Student: The target is a bacterial PTS EIIA type-2 domain-containing protein: MRLFSLIAEDLVLLDVKAGERNSALREMVTALKRAKKISKDKELYDKLLKRENEGSTAVGGGFAIPHAKHKGIKNPVVLVALSRRGVEFHAPDGKPVRFFFFVVSHPADPGLNLRILAAIAHLLRKSSALAERLAGAETARQVLDVIRQEEESLHEG

The starting nanobody, numbered sequentially, is: QVQLQESGGGLVQAGGSLRLSCTTSGRTSDVQAISWFRQAPGEEREFVGAILTFINETYYADSVKGRFTISRDNAKNTFYLQMNSLKTEDTAVYYCAAALKLDDSFKPEYYDYWGQGTQVTVSS

The two are predicted to dock like this:
């Protein structure tokens, strides 16, 4: 699976304005609705909050992987969001989150959800330059290019 | 190197409950998943359930969904399999296993480290 193929330019949010978890998640859900990927945004938002309340999806290093299952999505979507100010997201390392991979998938395909989450985690663990390069990106295309290049370098060695 | 040790197996009557433990040690920071497998005599190892260690997402085989729950205690480096509403067909040796890179097929060949197993026997 190639993670970057799940991210279109209209699924990149270049600068999350909110500084706290709940408002940041709402901005990301709104971006999915504007991209016409969902219609029941309140339902998705509530599922996201419920999942985050079970334990933060922040994984350290300024990254988080918020995710929810939503029957309104036939094919999984990944939205990438950046935050220049940082978001208080209850990370286990106590640091604000600046980079989000927001995953929405259909509940009938848990194996695909697992593959997407594992692919993101692999990228985050193996790419030491990802955070720095994402921080320097100024357009959605640049964000997508960074992700593609870092993912491809893992497969080529 | 990752070391895994199961405990908590035993004899239990059908309808009963049992909690298995998997204590982990060594270089556990690279582990993507801890999974439970079981093997009845003359059978292949069967996937029971998994937890993704980086975000605590859980997955279960259909045969145990709703009856078994995986959890963890990071302070004790231990993962648990809570087994409720046990049936005689749950009788098996239960193994915990660690994967450095998880494959969604949950095949035993993709797991890098294994515990020694613990016997669970469910009597009628």
């Amino acid at each position: 699976m190639r993670l970057f193929s799940l991210i279109a330019e209209d699924l990149v949010l270049l600068d999350v304005k909110a500084g706290e978890r709940n408002s940041a998640l709402r901005e990301m859900v709104t971006a999915l609705k504007r991209a016409k990927k969902i219609s029941k945004d309140k339902e998705l938002y509530d599922k996201l909050l419920k999942r985050e309340n079970e334990g933060s999806t922040a994984v350290g290093g300024g990254f988080a992987i918020p995710h929810a299952k939503h029957k309104g999505i036939k094919n999984p979507v990944v939205l990438v969001a950046l935050s220049r100010r940082g978001v208080e997201f209850h990370a286990p390392d106590g640091k604000p989150v600046r980079f989000f991979f927001f995953v929405v998938s259909h509940p009938a395909d848990p194996g695909l959800n697992l593959r997407i989450l594992a692919a993101i985690a692999h990228l985050l663990r193996k790419s030491s330059a990802l955070a720095e390069r994402l921080a320097g990106a100024e357009t959605a295309r640049q964000v997508l290019d960074v992700i593609r290049q870092e993912e491809e370098s893992l497969h080529e060695g | 190197q990752v070391q895994l040790q199961e405990s908590g197996g035993g004899l239990v009557q059908a309808g009963g409950s049992l909690r298995l433990s998997c204590t982990t040690s060594g270089r556990t920071s690279d582990v993507q998943a801890i999974s439970w497998f079981r093997q009845a005599p003359g059978e292949e190892r069967e996937f029971v359930g998994a937890i993704l260690t980086f975000i605590n997402e859980t997955y279960y085989a259909d045969s145990v969904k709703g009856r078994f729950t995986i959890s963890r205690d990071n302070a004790k480096n231990t993962f648990y399999l809570q087994m409720n509403s046990l049936k005689t067909e749950d009788t098996a040796v239960y193994y915990c296993a660690a994967a450095l890179k998880l494959d969604d097929s949950f095949k035993p060949e993709y797991y890098d480290y294994w515990g020694q197993g613990t016997q669970v026997t469910v009597s009628s």

Tutor: Every verdict on binding comes from a computed assessment of a predicted structure, with nothing measured.

Student: Binder D30 forms a salt bridge with target R125, and binder L102 rests against target L114. Would the nanobody be expected to bind better or worse after D30G/L102Y?

Tutor: Worse, by prediction, so the starting sequence remains the parent. The mutant cannot be placed reliably on the target, and neither replacement can be singled out.

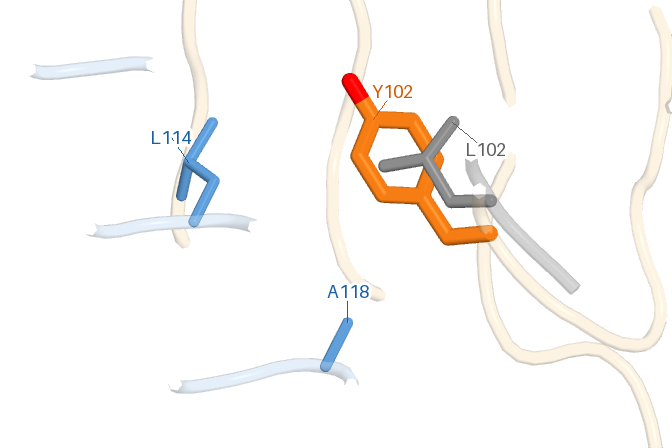
Binder L102Y, with the old side chain gray, the new one orange, and target L114 and A118 blue. In every panel, a dashed line is a polar contact in that particular model; the text follows the consensus of the predictions, so the two can differ.

Student: D30L/F54P changes that same aspartate, plus a CDR2 ring lying against target L117 and A121. Is this mutant a stronger binder?

Tutor: No, it is predicted to be weaker, and its pose is uncertain. The lost charge, the lost ring or proline's backbone constraint could each matter.

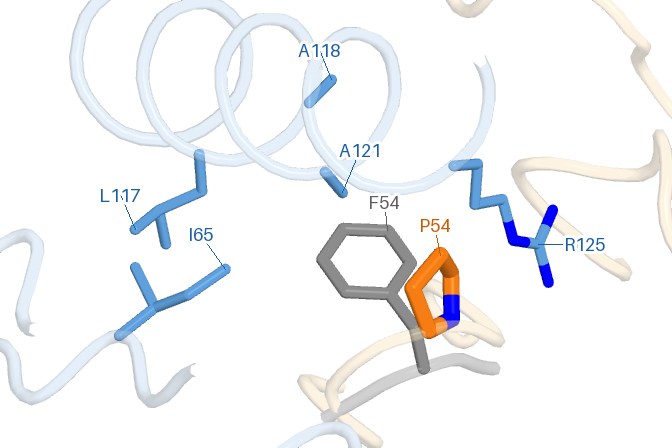
Binder F54P with target I65, L117, A118, A121 and R125.

Student: In CDR3, L100 only grazes target R125. Would you keep L100W or drop it?

Tutor: Either way; predicted binding doesn't shift, and the parent stays. The tryptophan finds no consistent partner, so its bulk probably goes unused.

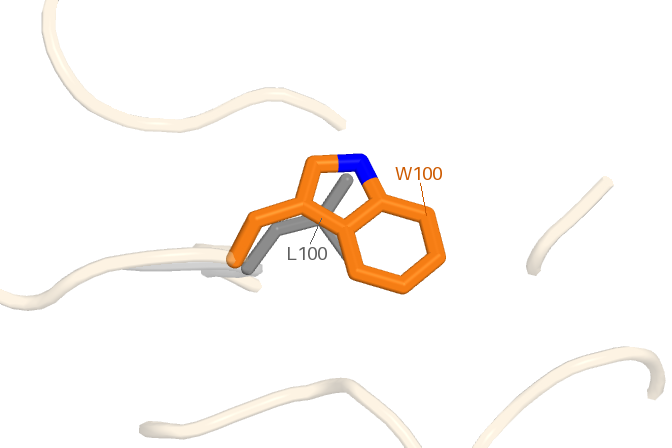
Binder L100W, with no target residue close enough to show.

Student: D103, also in CDR3, has no lasting target contact. Is D103S a stronger or weaker binder than the parent?

Tutor: Stronger, as modelled, and it becomes the parent. The serine just brushes target L114, while binder D30 and D104 lose their salt bridges to target R125 and R115. These contacts don't explain the gain.

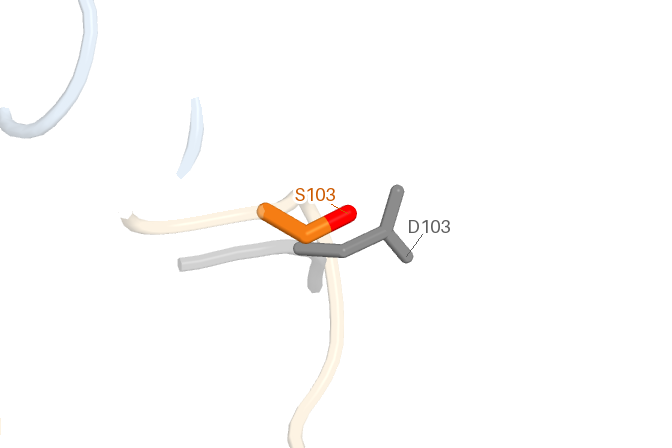
Binder D103S, with no target residue near enough to draw.

Student: Binder F54 now sits against target I65 and A121. True or false: F54R changes predicted binding very little.

Tutor: False; it deteriorates sharply, and no dependable pose emerges. A charged side chain probably suits this nonpolar patch poorly.

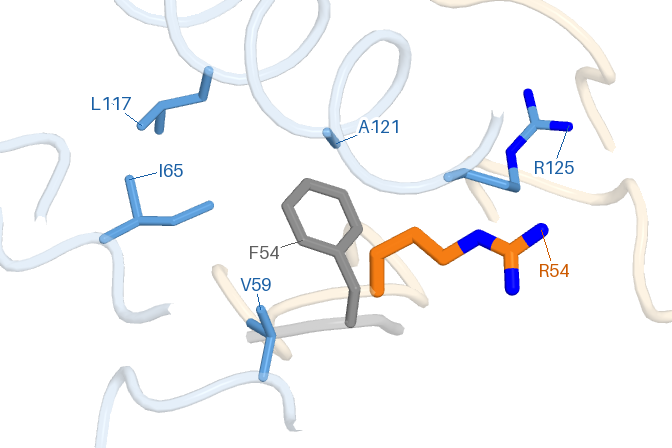
Binder F54R with target V59, I65, L117, A121 and R125.

Student: Binder L52 leans on target L114, which binder S105 only skims. Would binding be better or worse after L52M/S105L?

Tutor: Neither; it is predicted to be similar, so the parent stands. The methionine meets target L117 and A118, while the new leucine covers L114. Other contacts come and go, suggesting an even trade.

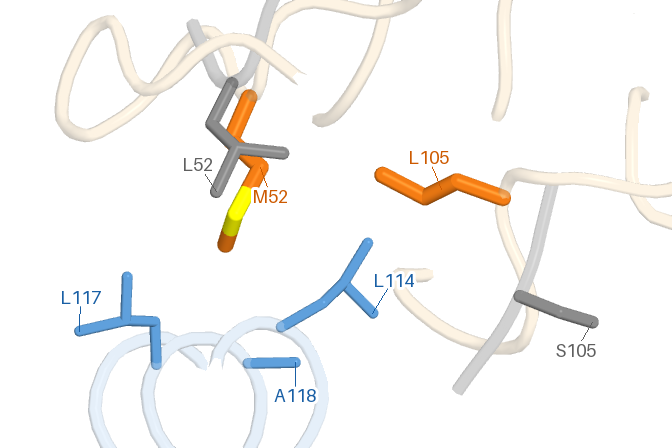
Binder L52M/S105L with target L114, L117 and A118.

Student: Q32 in CDR1 lightly touches target A121, H122 and R125. Is Q32E a stronger binder?

Tutor: No, it is expected to bind about as well, and isn't carried forward. The glutamate hydrogen-bonds to target H122 and forms a salt bridge with R125, but binder D30 loses its backbone hydrogen bond to that arginine, perhaps offsetting the gain.

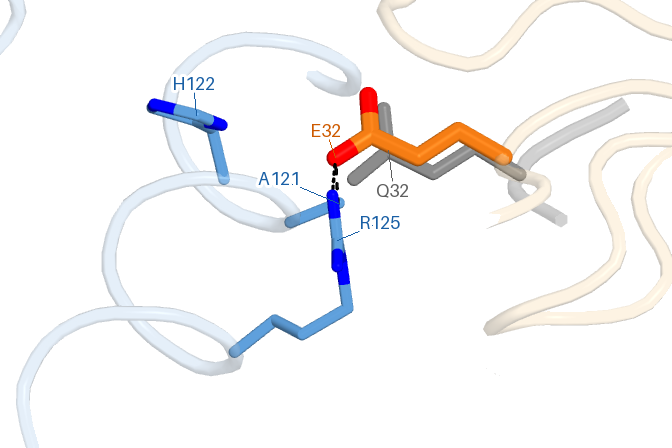
Binder Q32E with target A121, H122 and R125.

Student: In CDR2, I55 contacts target L117 and hydrogen-bonds through its backbone to target R51. Binder Y59 hydrogen-bonds to target N113 and touches L114. Would you keep I55Y/Y59A or drop it?

Tutor: Keep it; predicted binding improves, making this the parent. The new tyrosine lies against target T57, V59, I65, H67 and L117, hydrogen-bonding to H67 and the I65 backbone. The alanine still reaches target L114. The ring's broader coverage plausibly helps, though the two replacements arrive together.

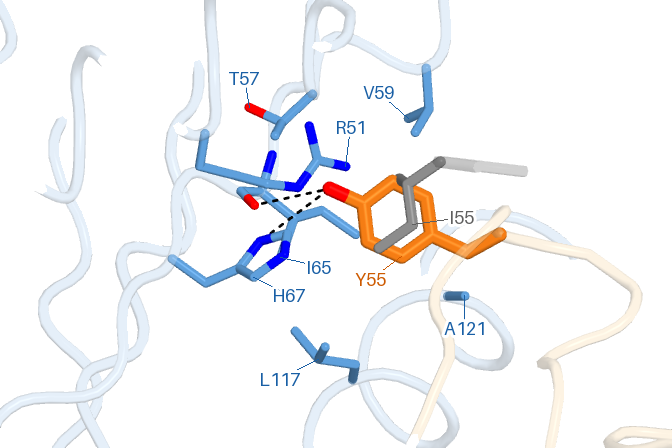
Binder I55Y with target R51, T57, V59, I65, H67 and L117.

Student: Binder T58 makes only glancing contact with target L114. Is T58G stronger or weaker than the parent?

Tutor: Weaker, in the prediction. Glycine makes the same faint contact, so the contacts offer no explanation. It may loosen CDR2.

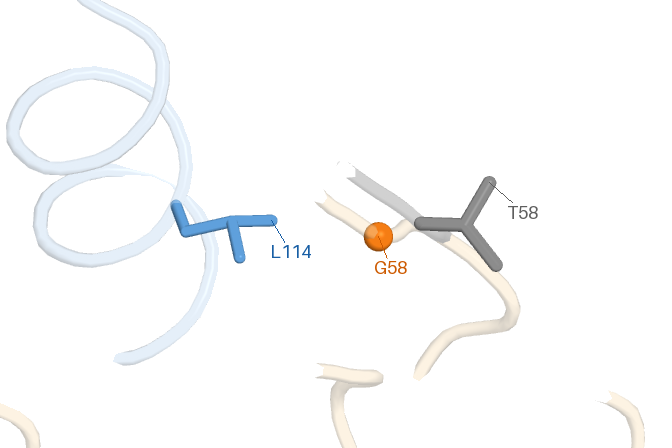
Binder T58G beside target L114.

Student: Binder E57 has a salt bridge to target R51, a hydrogen bond to H67, and contact with L114 and L117. Binder D104 touches target L112 and again pairs with R115. True or false: E57L/D104S changes binding very little.

Tutor: False; computed binding falls steeply, leaving no trustworthy pose. Removing two acidic partners of target arginines is a likely cause, but their shares are unknown.

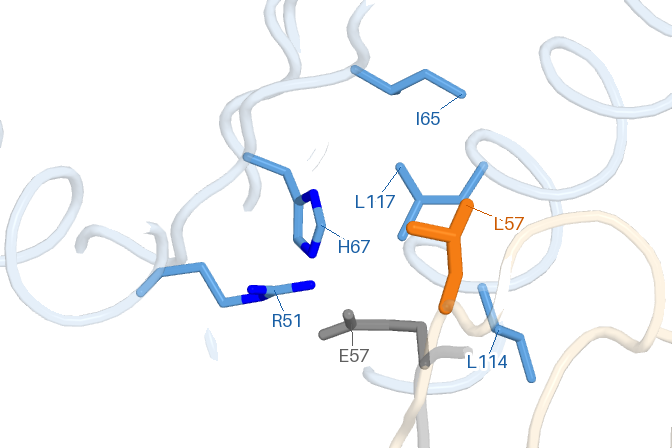
Binder E57L with target R51, I65, H67, L114 and L117.

Student: Binder F54 currently rests on target R125, and binder F106 on target P110, G111 and L114. Would binding be better or worse after F54E/F106Q?

Tutor: Much worse, according to the prediction. The glutamate scarcely reaches target V59 and A121, the glutamine has no stable contact, and binder L102 loses its packing against target L114. Giving up both rings probably leaves nonpolar surface poorly covered.

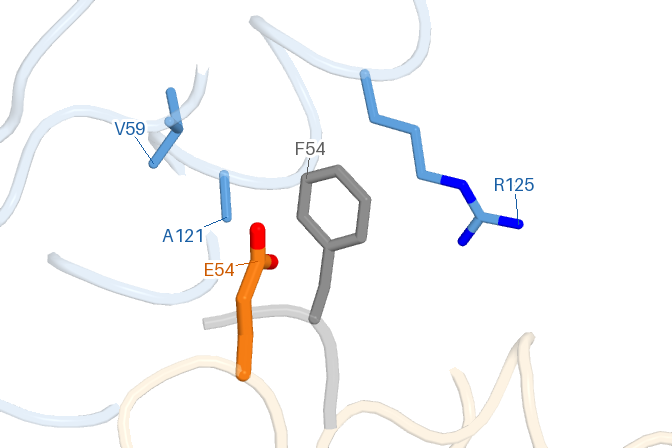
Binder F54E with target V59, A121 and R125.

Student: E57D shortens the binder's acid that contacts target R51, H67, L114 and L117. Is this mutant a stronger binder?

Tutor: Yes, it is predicted to be stronger, and becomes the parent. Aspartate keeps the salt bridge to target R51 and the hydrogen bond to H67, but leaves both leucines. Among other shifts, binder F54 moves from target R125 to L117, and binder Q32 gains a hydrogen bond to the target's A118 backbone. The shorter acid may let the loops settle more favorably.

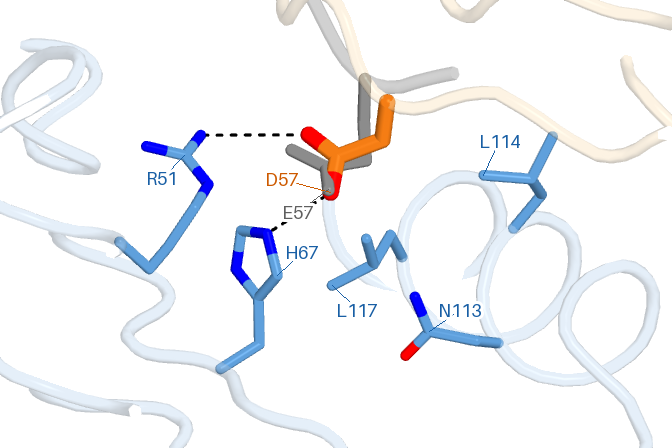
Binder E57D with target R51, H67, N113, L114 and L117.

Student: Binder Y55 now touches target T57, V59 and H67, hydrogen-bonding to the T57 backbone. Would you keep Y55T or drop it?

Tutor: Drop it; modelled binding suffers badly. Threonine touches target H67 and bonds through its backbone to target R51, but seems too short to reach the ring's other partners.

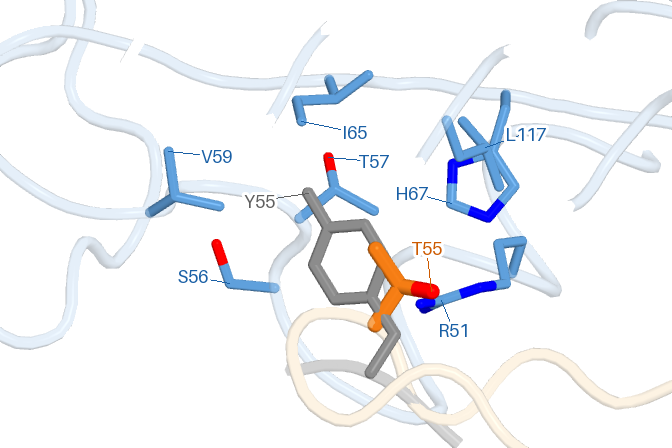
Binder Y55T with target R51, T57, V59, I65 and H67.

Student: Binder F54 covers target L117, A118 and A121, while binder S105 grazes target R115. Is F54L/S105D stronger or weaker than the parent?

Tutor: Weaker, as computed. The leucine contacts target V59 instead, the new aspartate only skims target R115, and binder D57 loses its salt bridge to target R51. Leucine may be an incomplete substitute for a flat ring, although S105D could contribute.

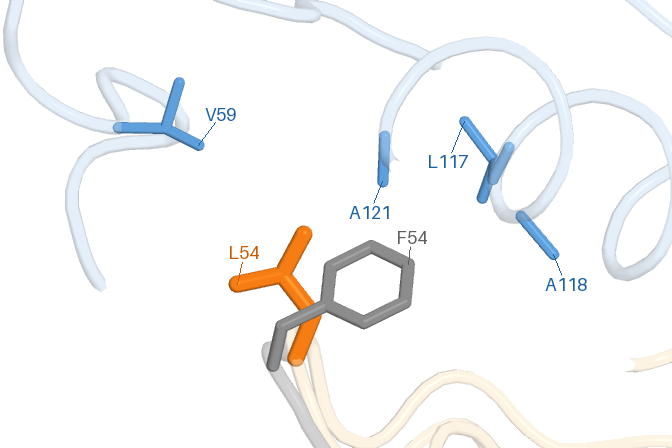
Binder F54L with target V59, L117, A118 and A121.

Student: Y55A removes the binder's ring from target T57, V59 and H67. True or false: compared with the parent, binding changes very little.

Tutor: False; predicted binding deteriorates. Alanine offers only a backbone hydrogen bond to target R51, again suggesting that the tyrosine's reach matters. The contacts don't explain why threonine costs more.

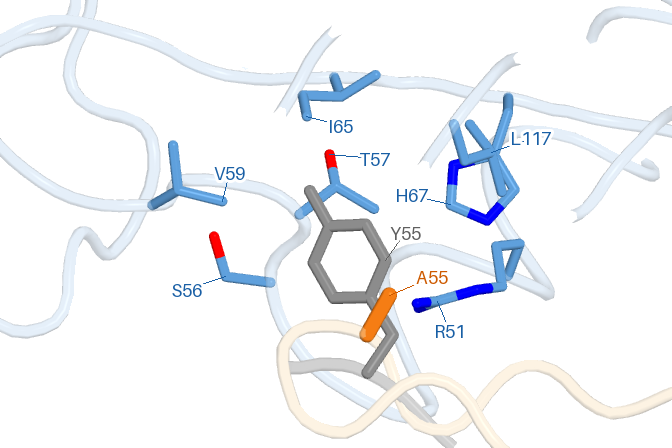
Binder Y55A with target R51, T57, V59, I65 and H67.

Student: Which mutant ranks best overall?

Tutor: I55Y/E57D/Y59A/D103S, which has a confidently modelled interface and is predicted to bind far better than the start: QVQLQESGGGLVQAGGSLRLSCTTSGRTSDVQAISWFRQAPGEEREFVGAILTFYNDTAYADSVKGRFTISRDNAKNTFYLQMNSLKTEDTAVYYCAAALKLSDSFKPEYYDYWGQGTQVTVSS

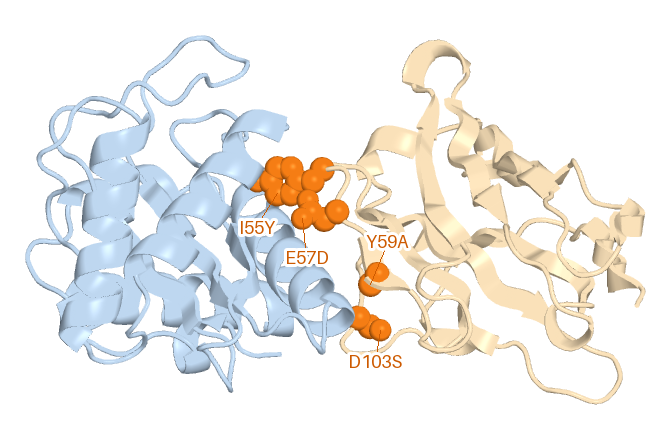
The final complex, with the target pale blue, the binder pale orange, and side chains that differ from the start as orange spheres.

Student: What does this target want from a binder?

Tutor: The predictions favor two aromatic rings and a short acid in CDR2. Phenylalanine at 54 covers the target's helical L117, A118 and A121. Tyrosine at 55 spans target T57, V59 and H67, and aspartate at 57, preferred over glutamate, engages target R51 and H67.

Around them, the binder's nonpolar L52, A59 and L102 gather on target L114, and binder F106 meets target G111. Binder D30 pairs with target R125, and binder D104 hydrogen-bonds to target M1 and R115, though no mutant isolates these supporting residues. At binder position 103, serine is favored over aspartate.

The predictions argue against arginine at binder position 54, small side chains at 55 and glycine at 58. Every mutant lacking the F54 ring ranks lower, while extra bulk at 100 or a new salt bridge from 32 brings no expected gain.